# A minibinder against archaeal HypC, swap by swap

A tyrosine on a strand near the target's N-terminus is the landmark of this site, which joins a patch of strands to a helical surface rich in hydrophobic side chains. The target is the hydrogenase isoenzymes formation protein HypC from Archaea, and the binder is a helical protein of 65 residues.

Target sequence: MCLGVYGKVVRVEEELAVVDFGGGLTKDALVGVEEIREGDYVVVHAGTIVSRLSDEEFMEVFRYVEEAAKQLAQIESRAAEYLESIKMRLEKLEENLSRQK

Starting binder: NPEKILAILEYFIKTGRMGRAEFFFYTLKEFLEKIQEKSESEEAKEMAKILLKEMEKIMEKAEKQ

A model of the two together, with the target as the first chain:
């Protein structure tokens, strides 16, 4: 279910942030970029936040991840499960953005 | 078709969207590593290895700029 490398910032504690990777799994990550706030979408690599995306940027890049998963499904059956998890997250994100606008 | 995947990554870099490029790269890297580790198909493992290596080259080149 969890993609394993991205999450949502639940809280910021100076040089650390608590990141929710989905399914209730949270872990601490070092803040490696500026302007991290609660609710930001982030990419974590080797325990450090290396990228921050707005809600709109996050949705856009996930559509491209979906496209990549379709290409991979031609060579690996597990890519179909990956594709489904991405679609589910996109649907949830679209619902959240609609409520905010 | 891995050429499209590389084209997407290069597009984000070319247009100055490094946050998106990094997100796309690291998300796929994790999955490609799982294919290399767990797939029963040696063809899929080799393709995942080649694709990840090419994506890493693109990212490294972008960091020099």
């Amino acid at each position: 279910m969890c993609l394993g490398v991205y999450g949502k910032v639940v809280r910021v504690e100076e040089e650390l942030a608590v990141v929710d990777f989905g399914g209730g799994l949270t872990k601490d990550a070092l803040v490696g970029v500026e302007e991290i706030r609660e609710g930001d979408y982030v990419v974590v690599h080797a325990g450090t936040i290396v990228s921050r995306l707005s809600d709109e940027e996050f949705m856009e890049v996930f559509r491209y991840v979906e496209e990549a998963a379709k290409q991979l499904a031609q060579i690996e059956s597990r890519a179909a499960e990956y594709l489904e998890s991405i679609k589910m997250r996109l649907e949830k994100l679209e619902e959240n953005l609609s409520r905010q606008k | 078709n891995p050429e499209k995947i590389l084209a997407i990554l290069e597009y984000f870099i070319k247009t100055g969207r490094m946050g998106r490029a990094e997100f796309f790269f690291y998300t796929l890297k994790e999955f490609l590593e799982k294919i290399q580790e767990k797939s029963e198909s040696e063809e899929a493992k080799e393709m995942a290895k080649i694709l990840l290596k090419e994506m890493e080259k693109i990212m490294e080149k972008a960091e020099k700029q």

None of these binders was made or assayed, so every structure and binding effect is a prediction.

## p.Ile5Arg + p.Glu30Asp

The binder's Ile5 rested on target Ala68 and Leu72, and its Glu30 on target Val5. The calculation strongly disfavored this mutant and found no reliable pose. Putting a charge against hydrophobic residues is a plausible cause, although the shortened acid may have contributed.

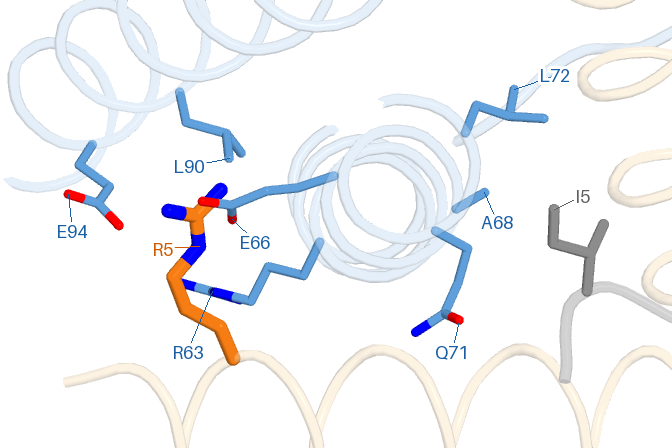
The p.Ile5Arg swap laid onto the earlier pose, with the old side chain gray, the new one orange and target residues, including Ala68, Gln71 and Leu72, blue. The close-ups each come from a single predicted structure, whose polar contacts are dashed; the text goes by what most predictions agree on, which may be fewer bonds.

## p.Phe23Arg

Binder Phe23 sat among target Tyr6, Val43, Leu53, Phe58 and Val61. With arginine there, the design was a poorer predicted binder, and its placement became uncertain. This greasy pocket probably cannot compensate a buried charge.

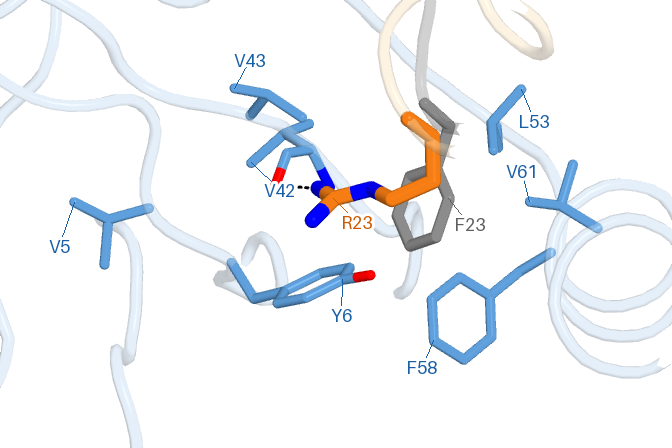
The p.Phe23Arg swap near target Tyr6, Val43, Leu53, Phe58 and Val61.

## p.Gly19Phe + p.Leu32Lys

The backbone of binder Gly19 hydrogen-bonded to target Ser51, while binder Leu32 leaned on target Leu72. The pair scored far below the starting design, without a dependable pose. A ring could crowd the close approach to the strand, and lysine is a poor partner for leucine; either might explain it.

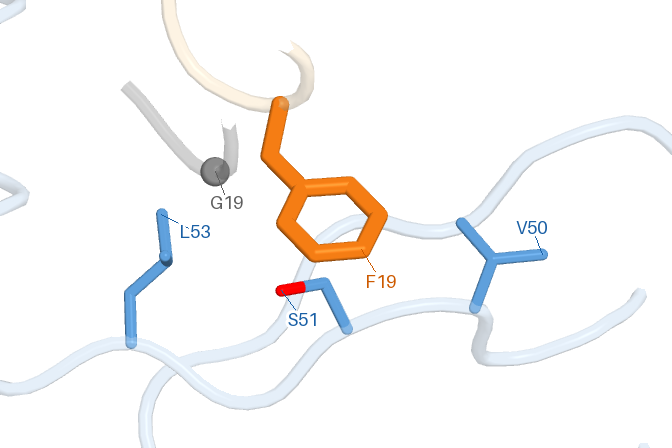
The p.Gly19Phe swap beside target Val50, Ser51 and Leu53.

## p.Glu22Pro

Glu22, in the binder's second helix, only grazed target Val50 and Ser51. Proline was predicted to destabilize the complex severely, and no convincing arrangement emerged. Lacking an amide hydrogen, it probably disturbed a helix that supplies much of the interface.

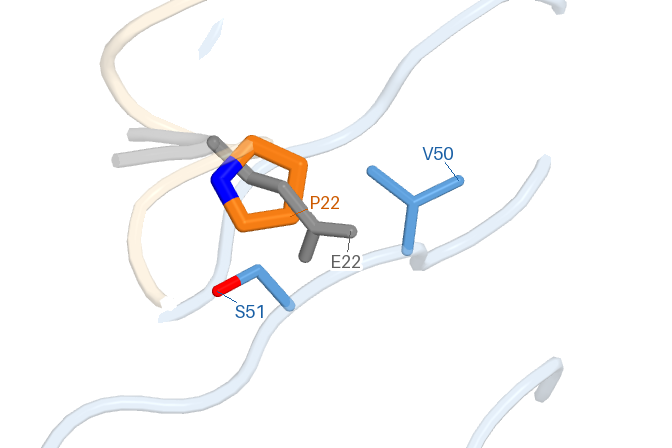
The p.Glu22Pro swap laid onto the earlier pose, near target Val50 and Ser51.

## p.Phe12Arg

From the binder's first helix, Phe12 lay against target Val61 and Tyr64. The arginine mutant was expected to be a much weaker binder and could not be docked with confidence. Presumably a flexible, charged side chain could not replace the ring's nonpolar surface.

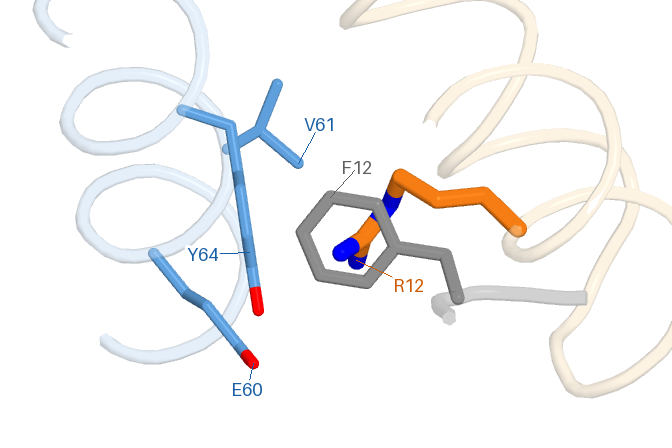
The p.Phe12Arg swap near target Glu60, Val61 and Tyr64.

## p.Thr27Ile

Binder Thr27 touched only target Val65. Isoleucine was strongly favored by the calculation, and this mutant became the best design so far. Ile27 kept Val65 and reached target Tyr6, Phe58 and Phe62, suggesting that it filled a hydrophobic hollow left open by the smaller, polar threonine. Nearby, binder Phe23 gave up target Val61 and picked up Tyr41, Val42 and Ser51.

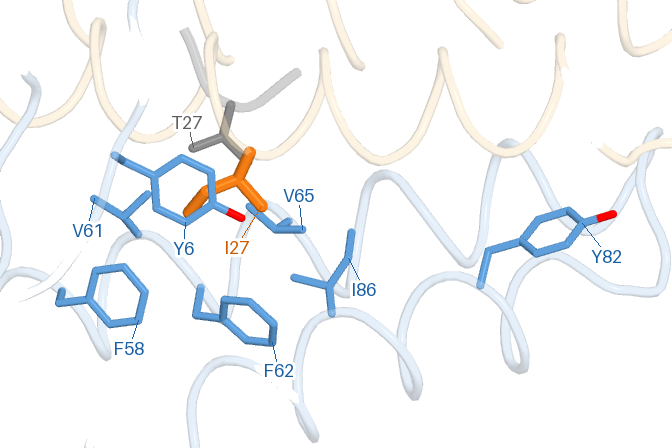
The p.Thr27Ile swap among target Tyr6, Phe58, Phe62 and Val65.

## p.Arg20Ala + p.Phe23Met

Binder Arg20 had begun the run touching target Val61 and forming salt bridges with Glu57 and Glu60. Binder Phe23 now lay against target Tyr41 to Val43, Ser51 to Leu53, and Phe58. The double mutant was a better predicted binder, and both swaps were carried forward with Ile27.

Ala20 merely brushed the target, but binder Arg17 now paired with target Glu60, and binder Phe12 regained Val61. Met23 left target Ser51 and Arg52 and reached Tyr6 and Val61. Its flexible chain may fit the pocket better than a ring, though neither swap was tried alone.

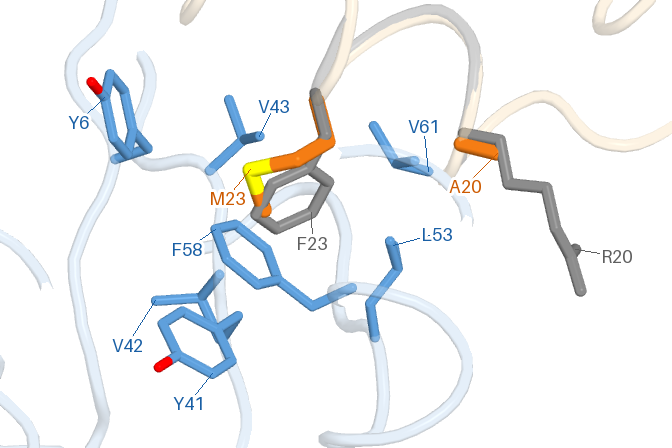
The p.Phe23Met swap, made with p.Arg20Ala, among target Tyr6, Tyr41, Val43, Leu53, Phe58 and Val61.

## p.Ile27Leu

Binder Ile27 was nestled against target Tyr6, Phe58, Phe62 and Val65. Leucine scored about level with it and was not adopted. The same partners were retained, with small shifts elsewhere, so the hollow seems to accept either branching pattern at this size.

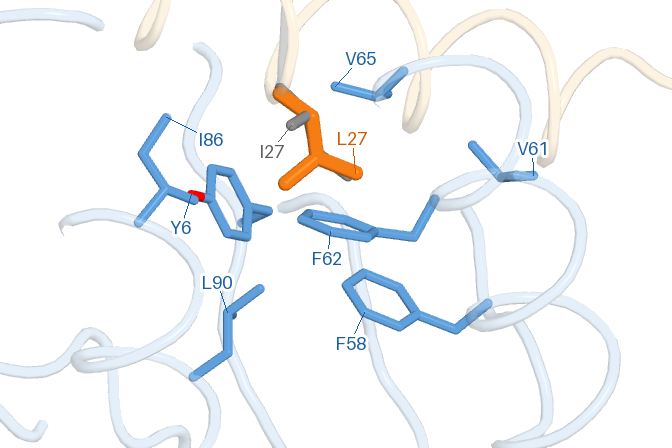
The p.Ile27Leu swap among target Tyr6, Phe58, Phe62 and Val65.

## p.Lys4Arg + p.Met23Phe

Binder Lys4 formed a salt bridge with target Glu67 and touched Gln71, while Met23 occupied the pocket between the target's strands and helix. This mutant scored below the best design so far. Arg4 preserved the lysine's contacts, whereas Phe23 traded target Tyr6 and Val61 for Ser51 and Arg52, and binder Phe12 lost Val61. That points toward the ring, without excluding a cost from arginine.

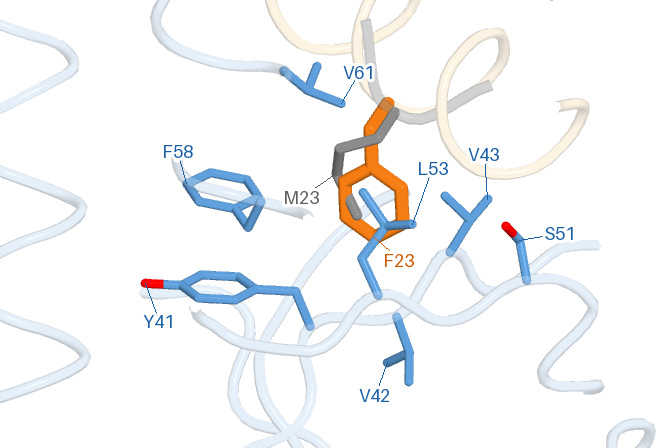
The p.Met23Phe swap near target Tyr41, Val43, Ser51, Leu53 and Phe58.

## p.Ser39Lys

Ser39, in a binder loop, hydrogen-bonded to target Glu76. Lysine was predicted to destabilize the complex. Despite its complementary charge it found no lasting partner, and binder Lys38 lost its backbone hydrogen bond to target Arg78. The short serine probably holds this edge in a way that a long, mobile chain cannot.

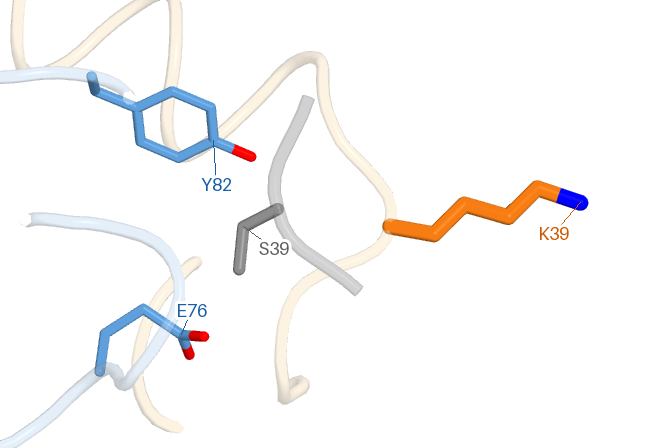
The p.Ser39Lys swap near target Glu76 and Tyr82.

## p.Asn1His + p.Lys38Arg

Binder Asn1 and Lys38 made backbone hydrogen bonds to target Gln71 and Arg78, respectively, and Lys38 also rested on Tyr82. Predicted binding was essentially unchanged, and neither swap was kept. Arg38 reproduced the lysine's contacts, while His1 had no persistent partner, suggesting that the terminal bond matters little.

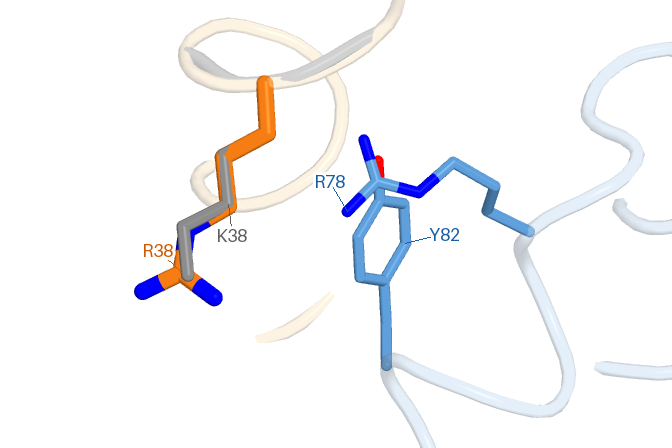
The p.Lys38Arg swap beside target Arg78 and Tyr82.

## p.Ile27Phe

The binder's Ile27 still occupied the hollow lined by target Tyr6, Phe58, Phe62 and Val65. Phenylalanine made a far poorer predicted binder. It kept those partners and added target Ile86 and Leu90, so the contacts alone do not explain the result. The rigid ring may simply be too bulky to sit comfortably.

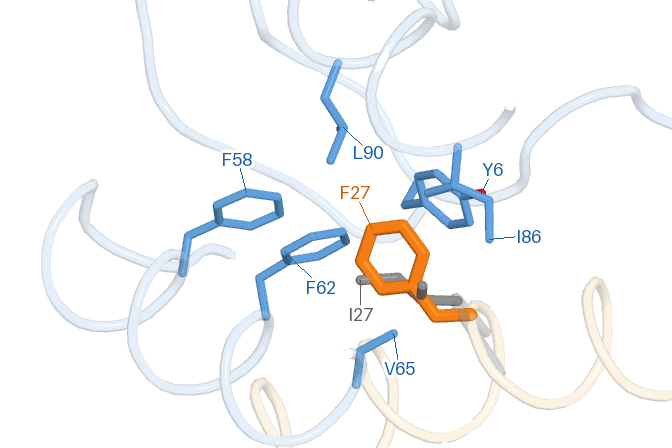
The p.Ile27Phe swap among target Tyr6, Phe58, Phe62, Val65, Ile86 and Leu90.

## p.Ile27Leu + p.Lys38Tyr

These swaps replaced binder Ile27, in the hollow beside target Phe62, and binder Lys38, against target Arg78 and Tyr82. The calculation had no real preference, and the best design so far stood. Both newcomers kept their predecessors' contacts. Since leucine alone had been neutral, position 38 apparently needs no positive charge, which fits a hydrogen bond made through the backbone.

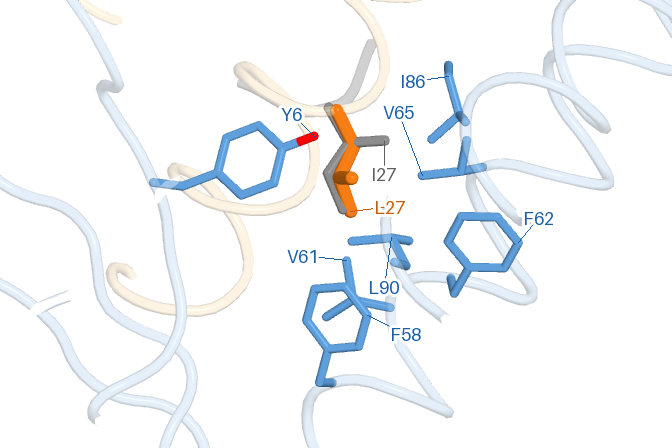
The p.Ile27Leu swap near target Tyr6, Phe58, Phe62 and Val65.

## p.Leu28Ile + p.Lys38Arg

Binder Leu28 covered target Val65 and Ala68, and binder Lys38 met target Arg78 and Tyr82. The mutant was expected to bind about as well as before and was set aside. Both positions held the same partners, probably because each swap conserved the side chain's character.

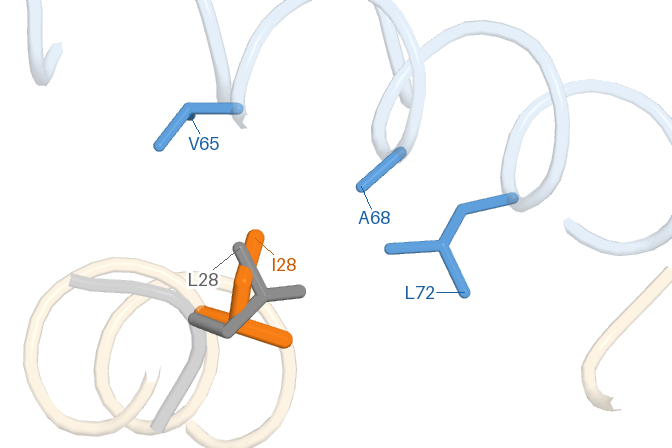
The p.Leu28Ile swap near target Val65, Ala68 and Leu72.

## p.Ala20Val + p.Lys34Glu

Binder Ala20 skimmed target Leu53 and Val61, while binder Lys34 stretched along target Tyr82 and Ile86. Together the swaps were heavily disfavored by the calculation. Glu34 lost Ile86, and Val20 pressed on Val61 as binder Phe12 came away from it. The shorter acid may cover the target helix less well, or the branched valine may disturb the neighboring packing; this mutant cannot separate the two.

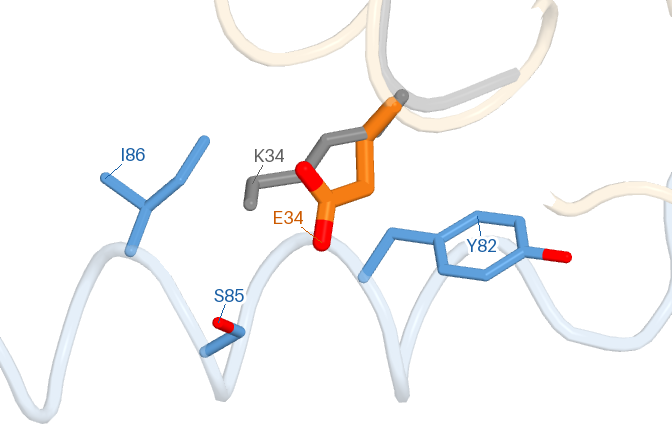
The p.Lys34Glu swap near target Tyr82, Ser85 and Ile86.

## p.Tyr11Phe + p.Ile27Val

Binder Tyr11 made only glancing contact with target Tyr64, and binder Ile27 spanned target Tyr6, Phe58, Phe62 and Val65. This mutant scored far below the best design so far. Phe11 remained peripheral, but Val27 fell short of both phenylalanines, and binder Met23 lost target Tyr6 and Tyr41. An underfilled hollow is the likelier cause, as with the similarly sized threonine, although valine was not tried alone.

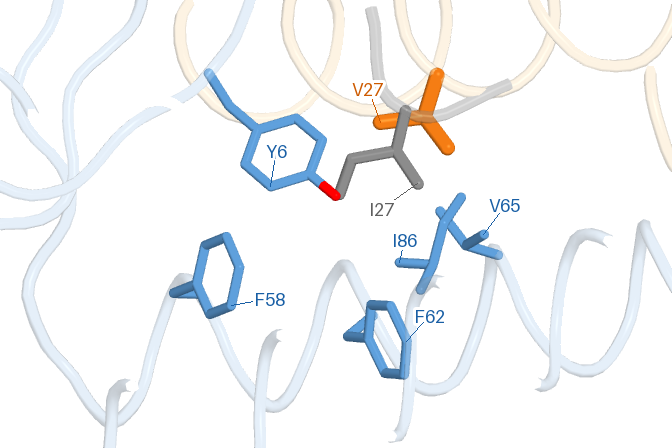
The p.Ile27Val swap near target Tyr6, Phe58, Phe62 and Val65.

## What this target wants from a binder

The best design overall carried p.Arg20Ala + p.Phe23Met + p.Thr27Ile. It was a far better predicted binder than the start, with a confidently modelled interface.

Final binder: NPEKILAILEYFIKTGRMGAAEMFFYILKEFLEKIQEKSESEEAKEMAKILLKEMEKIMEKAEKQ

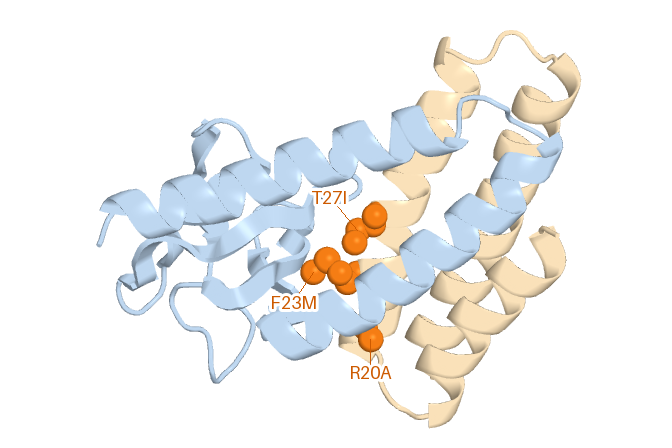
The final complex, with the target pale blue, the binder pale orange and side chains that differ from the start as orange spheres.

The predictions favor a well-fitted hydrophobic center. Binder position 27 wants isoleucine or leucine against target Tyr6, Phe58, Phe62 and Val65, with smaller and bulkier residues both faring worse. Position 23 wants a nonpolar side chain, and methionine, accompanied by Ala20, did best. Binder Phe12 should stay against target Val61 and Tyr64, and Ile5, Phe24, Leu28, Phe31 and Leu32 extend the modelled packing along the target's helices, though none of these five was varied alone.

At the rim, the predictions favor keeping binder Ser39 for target Glu76 and, less certainly, Lys34 over target Tyr82 and Ile86, while position 38 tolerates arginine or tyrosine. They argue against charges in the hydrophobic patches, proline at position 22, and extra bulk added merely to reach more of the target.